# Substitutions in a minibinder against a YezG family antitoxin

The target is an antitoxin YezG family protein from Propionibacteriales, or possibly one domain of it.

Target sequence: MDSESNERLVAVGKALVRAAPTAWTKLELHVTGAGGMTETALDIHHPDNTIDQSGALDSDGREAVHDLRESMFQPGKGTWFNATLTLDRTGKFNAEFDYDNAPFDGVADAELLVEDQQLFPRDPANLPNWHPSANS

Starting binder sequence: DEEELEEEIEELEEELAEVYEELAEHEHDHDHDDHDHFNFYFFFFLQYLAENGEDFETMLPNGSYIRGRGSKRHLIRFLRFIIAKLRRQ

All structures and changes in binding described here are computed, not measured.

## Leucine in place of Glu57, lysine in place of Tyr65 and Arg77

Q: The starting binder is the first reference. Its strand residues Glu57 and Tyr65 both meet target Arg62, and Tyr65 also touches Ala56 and pairs backbones with Thr40. Its helical Arg77 contacts target Leu112 and Glu115. How does this mutant fare?

A: Predicted affinity falls sharply, and no reliable pose emerges. Removing an acid and adding a base near target Arg62 may replace attraction with repulsion.

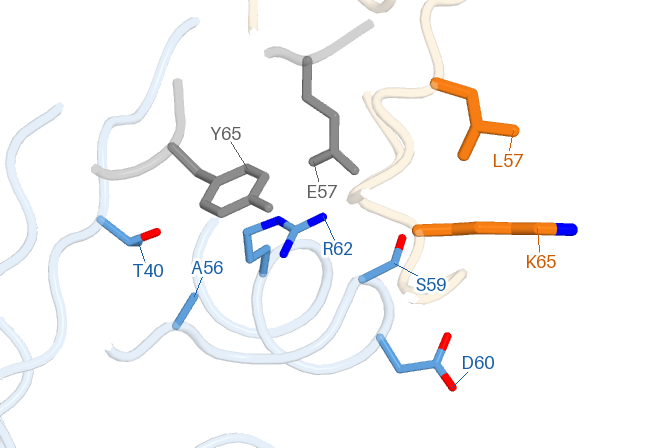
Lysine in place of Tyr65 and leucine in place of Glu57, overlaid on the earlier pose near target Thr40, Ala56 and Arg62, with old side chains gray, new ones orange and target residues blue. Only one of the repeated predictions is pictured each time, with dashes for its possible hydrogen bonds; some don't hold up in repeat predictions, and the text doesn't count them.

## Lysine in place of Arg69, methionine in place of Lys85

Q: Binder Arg69, in a loop, contacts target Gly36, His66, Asp67 and Glu70. Binder Lys85, on the last helix, forms a salt bridge with target Glu39. What happens?

A: The pair is computed to be strongly unfavorable, leaving the pose uncertain. Methionine cannot form the bridge to Glu39, a plausible cost.

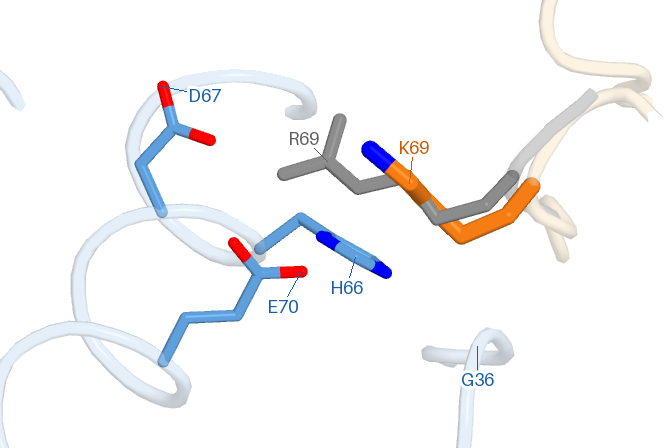
Lysine in place of Arg69, with target Gly36, His66, Asp67 and Glu70.

## Proline in place of Glu57 and Arg67

Q: Binder Glu57 pairs with target Arg62, while binder Arg67 bonds to the backbone of target Thr38 and rests against Glu63 and His66. Can these strand positions take proline?

A: Predicted binding is greatly reduced, with no dependable placement. Proline lacks an amide hydrogen and restricts the backbone, so it probably disrupts strand pairing.

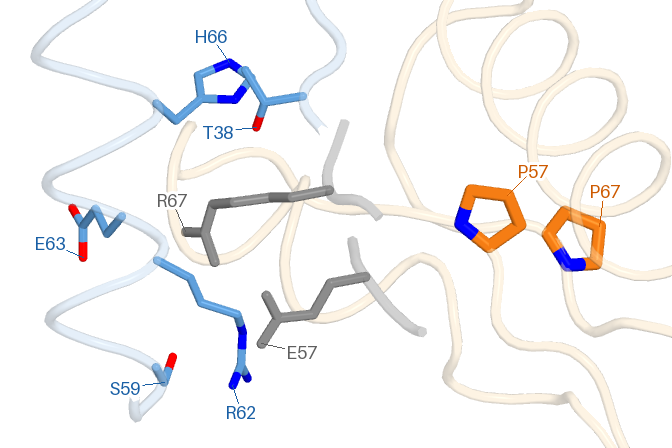
Proline in place of Arg67 and Glu57, overlaid on the earlier pose near target Thr38, Arg62, Glu63 and His66.

## Valine in place of Leu60, alanine in place of Arg67

Q: Binder Leu60 only grazes target Glu39, whereas binder Arg67 lies along target Thr38, Glu63 and His66. What do smaller side chains do?

A: They are predicted to be very harmful, and the binder finds no convincing position. Alanine can keep backbone bonds, so lost side-chain packing or weaker strand propensity may be responsible.

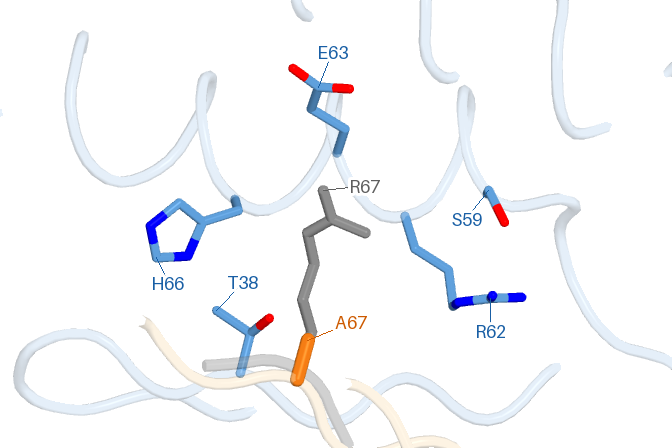
Alanine in place of Arg67, with target Thr38, Glu63 and His66.

## Lysine in place of His74, asparagine in place of Arg77

Q: From the binder's last helix, His74 hydrogen-bonds to target Glu115, and Arg77 forms a salt bridge with it while touching Leu112. How does the mutant compare?

A: Predicted affinity falls. Without a trustworthy pose the cause is unclear, though asparagine generally suits helices poorly.

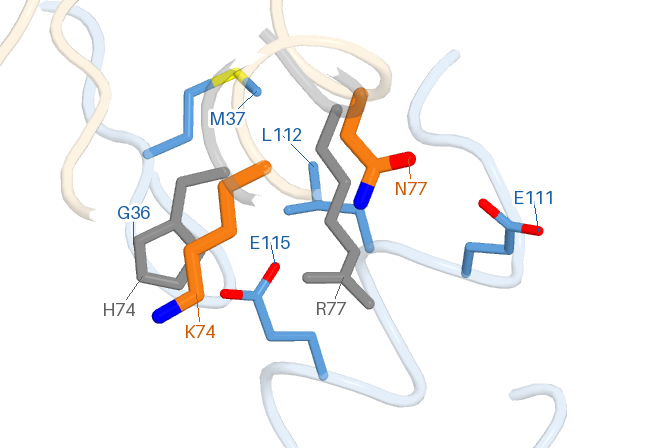
Asparagine in place of Arg77 and lysine in place of His74, near target Leu112 and Glu115.

## Lysine in place of Arg77, glutamine in place of Arg88

Q: Binder Arg77 meets target Leu112 and Glu115, and binder Arg88, farther along the helix, leans on target Val107. What follows from replacing both?

A: The mutant is computed to be unfavorable. Its placement is unreliable, and the former contacts do not explain the decline.

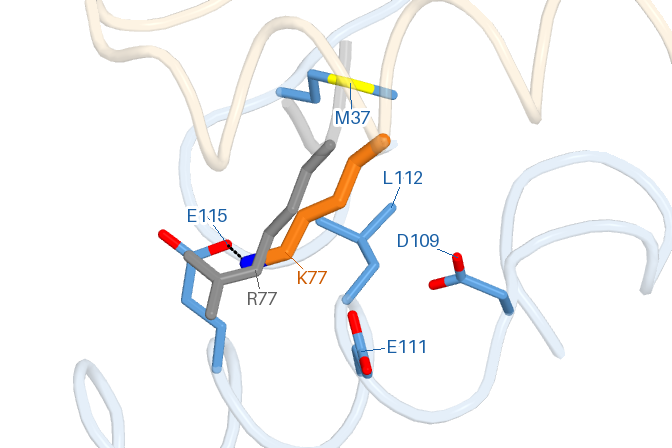
Lysine in place of Arg77, near target Leu112 and Glu115.

## Aspartate in place of Glu57, alanine in place of Arg69

Q: Binder Glu57 reaches target Arg62, and binder Arg69 reaches target Gly36, His66, Asp67 and Glu70. What does shortening both do?

A: Predicted binding is reduced, and the pose is unresolved. Aspartate may be too short for Arg62, and alanine gives up the loop's salt bridges, but their effects cannot be separated.

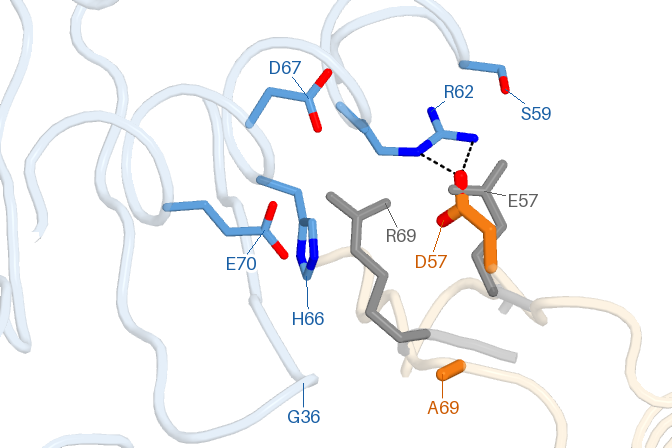
Alanine in place of Arg69 and aspartate in place of Glu57, near target Arg62, His66, Asp67 and Glu70.

## Isoleucine in place of Tyr65, leucine in place of Phe81

Q: Binder Tyr65 pairs with the backbone of target Thr40 and touches Ala56 and Arg62. Binder Phe81 sits against target Met37 and Phe104. How do aliphatic replacements fare?

A: Predicted affinity rises greatly, and this mutant becomes the reference. Ile65 keeps Thr40 and Arg62, Leu81 keeps both partners, and binder Ala84 now touches target Val107. Isoleucine favors strands and leucine favors helices, so either may help the binder seat itself.

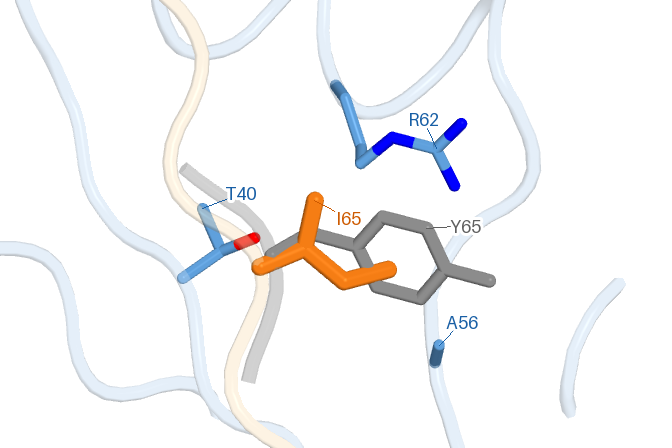
Isoleucine in place of Tyr65, with target Thr40, Ala56 and Arg62.

## Glutamine in place of Ile66, lysine in place of Arg69, tyrosine in place of Phe78

Q: In the reference, Ile66 touches target Glu39, Arg69 spans target Gly36, His66, Asp67 and Glu70, and Phe78 covers target Met37. What is the combined effect?

A: The substitutions are predicted to be harmful. Gln66 makes only glancing contact, Lys69 retains just Gly36, and Tyr78 stays on Met37. Thinner packing or added polarity around Met37 may contribute.

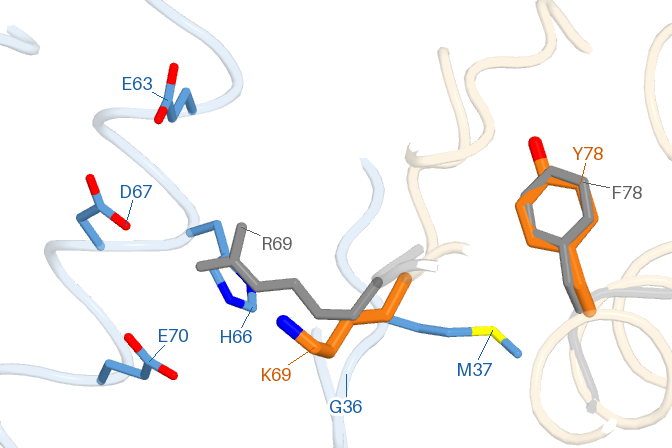
Lysine in place of Arg69 and tyrosine in place of Phe78, near target Gly36, Met37, His66, Asp67 and Glu70.

## Methionine in place of Phe78, leucine in place of Arg80

Q: On the binder's last helix, Phe78 contacts target Met37 and Arg80 forms a salt bridge with target Glu111. How does this mutant do?

A: Predicted affinity drops steeply. Met78 still meets Met37, but Leu80 merely brushes target Asp109, and binder Arg77 shifts from target Glu115 to Asp109. This acidic patch probably prefers a positive charge at position 80.

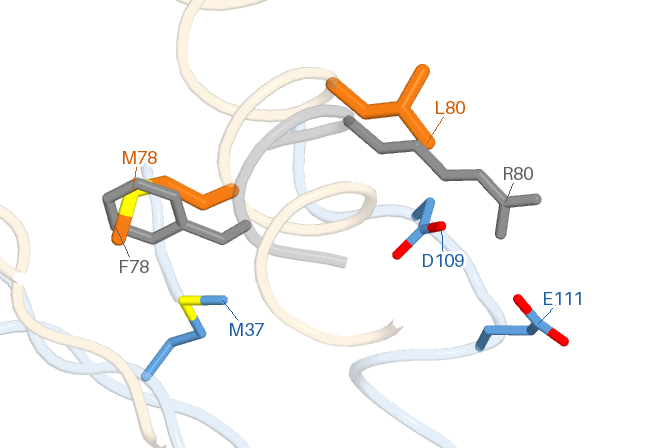
Leucine in place of Arg80 and methionine in place of Phe78, with target Met37, Asp109 and Glu111.

## Histidine in place of Asp55, arginine in place of Glu57, valine in place of Lys85

Q: Binder Asp55 has no lasting target contact. Binder Glu57 pairs with target Arg62, and binder Lys85 pairs with target Glu39 while touching Val107. What results?

A: The combination is computed to be highly unfavorable. His55 stays clear of the target, Arg57 puts a like charge beside Arg62, and Val85 scarcely reaches Glu39. The lost salt bridges and new repulsion are likely causes.

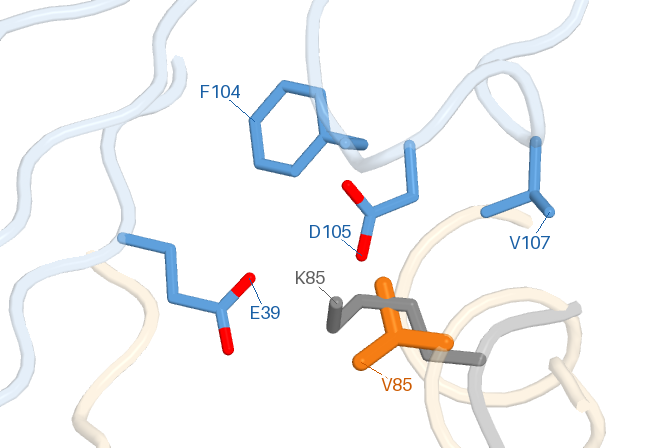
Valine in place of Lys85, with target Glu39, Phe104 and Val107.

## Phenylalanine in place of Arg80, tryptophan in place of Leu81

Q: Binder Arg80 pairs with target Glu111, and binder Leu81 nestles against target Met37 and Phe104. How are aromatic rings received here?

A: Predicted binding is much reduced, with no credible pose. Phenylalanine cannot complement the acid, and tryptophan may crowd the hydrophobic patch.

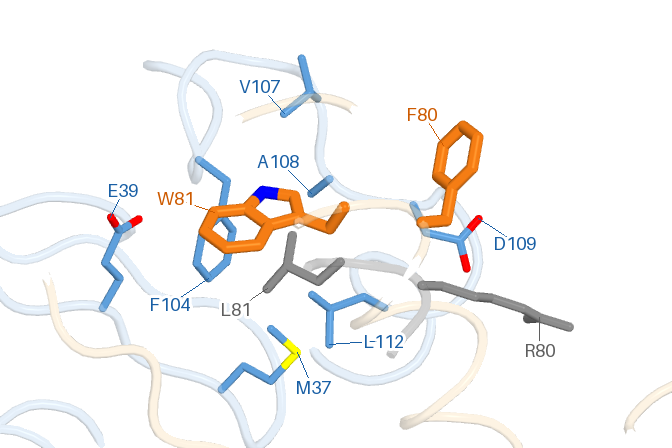
Tryptophan in place of Leu81 and phenylalanine in place of Arg80, near target Met37, Phe104 and Asp109.

## Aspartate in place of Ile65, valine in place of Lys85

Q: Binder Ile65 contacts target Thr40 and Arg62, while binder Lys85 contacts target Glu39 and Val107. What does this pair do?

A: It is predicted to be severely harmful. Asp65 keeps its backbone pairing and touches Arg62 without forming a salt bridge. Val85 loses the bridge to Glu39, which binder Arg88 takes up. Aspartate's poor fit to strands may add to the cost of removing the lysine.

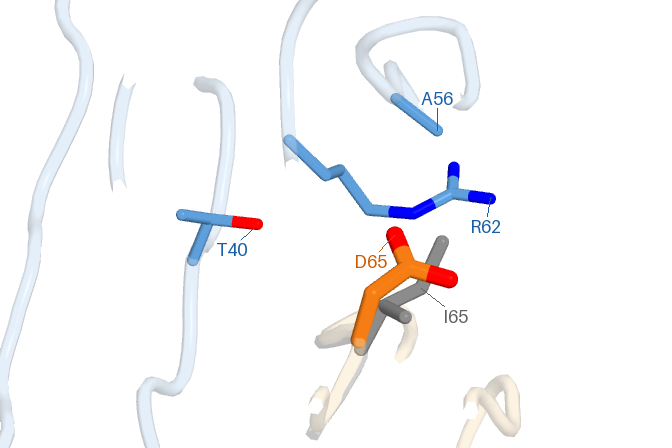
Aspartate in place of Ile65, with target Thr40, Ala56 and Arg62.

## Tyrosine in place of Glu57, glutamine in place of Leu81, phenylalanine in place of Lys85

Q: Binder Glu57 and Lys85 form salt bridges with target Arg62 and Glu39, respectively, and binder Leu81 covers target Met37 and Phe104. Where does predicted affinity go?

A: It falls a long way, and no firm pose is found. Both bridging charges disappear and a polar amide replaces a hydrophobic contact, any of which could matter.

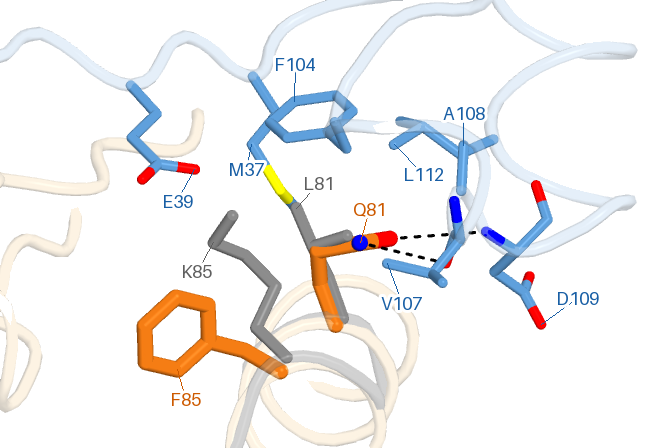
Glutamine in place of Leu81 and phenylalanine in place of Lys85, near target Met37, Glu39, Phe104 and Val107.

## Serine in place of Arg77, arginine in place of Lys85, glutamine in place of Arg88

Q: Binder Arg77 pairs with target Glu115, Lys85 meets target Glu39 and Val107, and Arg88 contacts target Asp105 and Val107. How does the helix respond?

A: Predicted binding is improved, and all three substitutions enter the reference. Arg85 bridges both Glu39 and Asp105, bonds to the backbone of target Phe104, and lies against Phe104 and Val107. Gln88 keeps a hydrogen bond to the Asp105 backbone, while Ser77 hardly touches the target. Arginine's broad guanidinium group at position 85 plausibly outweighs the lost Glu115 bridge, though no mutant isolates it.

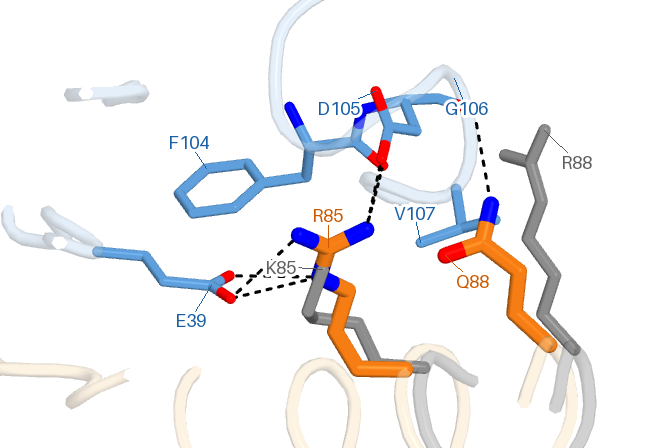
Arginine in place of Lys85 and glutamine in place of Arg88, with target Glu39, Phe104, Asp105 and Val107.

## Arginine in place of Met59, proline in place of Arg69, glutamine in place of His74

Q: Binder Met59, on a strand, has no steady target partner. Binder Arg69 contacts target Gly36, His66, Asp67 and Glu70, and binder His74 meets target Met37 and Glu115. What is the outcome?

A: This mutant is computed to be favorable and becomes the reference. Arg59 hydrogen-bonds to the backbone of target Ser54 and Gly55. Pro69 gives up the salt bridges and rests on Gly36 and Met37, while Gln74 preserves histidine's contacts. The new bonds or a stiffer loop may explain the gain, and a charge at position 69 appears dispensable in this setting.

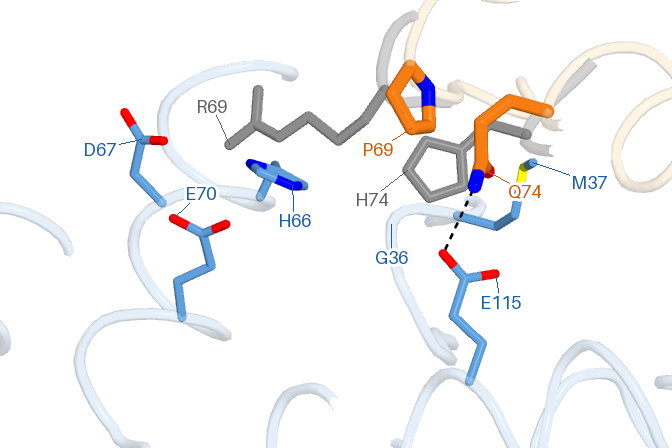
Proline in place of Arg69 and glutamine in place of His74, near target Gly36, Met37 and Glu115.

## Glycine in place of Ser71, lysine in place of Arg73, alanine in place of Ile82

Q: Binder Ser71, in a loop, and Arg73 and Ile82, on the last helix, make no persistent target contacts. Does replacing them matter?

A: Predicted affinity falls. The replacements also stay off the target, so contacts offer no explanation. Glycine might loosen the loop, or alanine might weaken the binder's internal packing.

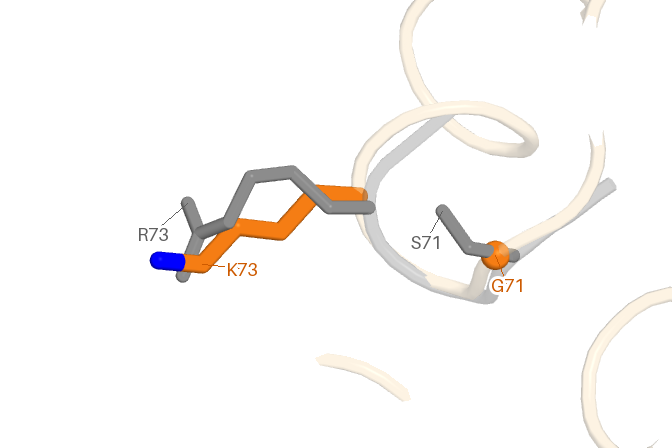
Glycine in place of Ser71 and lysine in place of Arg73, with no target residue near enough to draw.

## Aspartate in place of Glu2, glutamine in place of Asp36, arginine in place of His37

Q: Binder Glu2, on the first helix, and Asp36 and His37, on the second, have no regular target partners. Does replacing them matter?

A: Predicted binding is essentially unchanged, and the reference stays. The new residues remain out of contact, and a salt bridge that appears between binder Arg73 and target Glu111 brings no clear benefit.

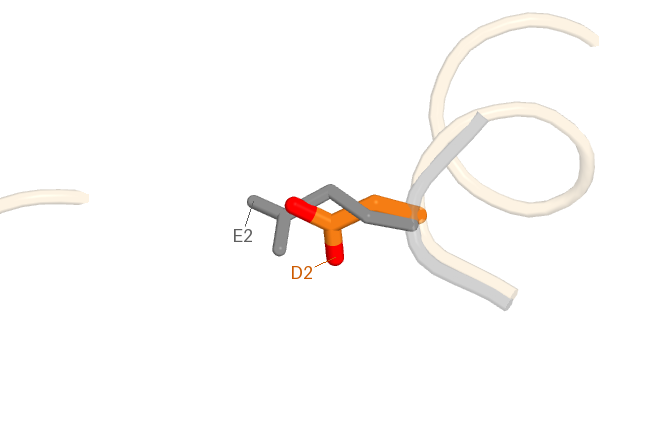
Aspartate in place of Glu2, with no target residue near enough to draw.

## The final design

The best design overall carries Arg59, Ile65, Pro69, Gln74, Ser77, Leu81, Arg85 and Gln88. Its predicted binding is greatly improved over the start, and its interface is modelled with confidence.

Final binder sequence: DEEELEEEIEELEEELAEVYEELAEHEHDHDHDDHDHFNFYFFFFLQYLAENGEDFETRLPNGSIIRGPGSKRQLISFLRLIIARLRQQ

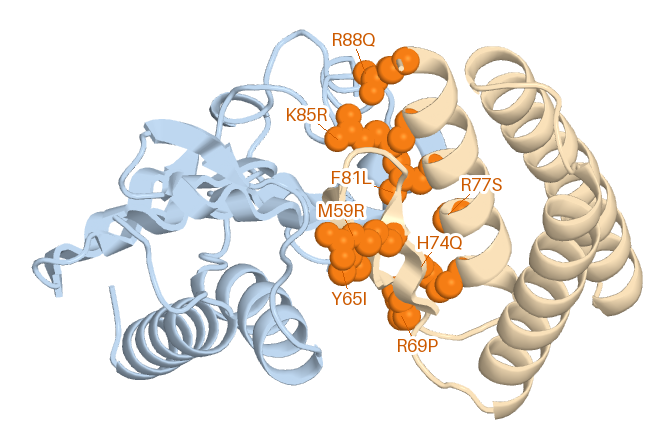
The whole final complex, with the target pale blue, the binder pale orange and side chains that differ from the start as orange spheres.

## What this target wants from a binder

Because substitutions come in groups, preferences at single positions are inferences. The predictions favor a binder strand whose positions 65 and 67 pair with the backbone of target Thr40 and Thr38, with isoleucine at 65 and arginine at 67. Alongside it, binder Glu57 complements target Arg62, and binder Arg59 bonds to the backbone of target Ser54 and Gly55.

On the last helix, they favor hydrophobic Phe78 and Leu81 against target Met37, with Leu81 also reaching Phe104. Positive charges flank this patch: binder Arg80 for target Asp109 and Glu111, and binder Arg85 for target Glu39 and Asp105. Neutral glutamines supply hydrogen bonds at binder positions 74 and 88, and the best design does without arginine at 69 and 77.

The predictions argue against proline in the strands, replacing Glu57, a charge at 65, tryptophan or glutamine at 81, and uncharged residues at 80 or 85. They also call for care with residues near the interface that never touch the target, since these may support the binder's fold.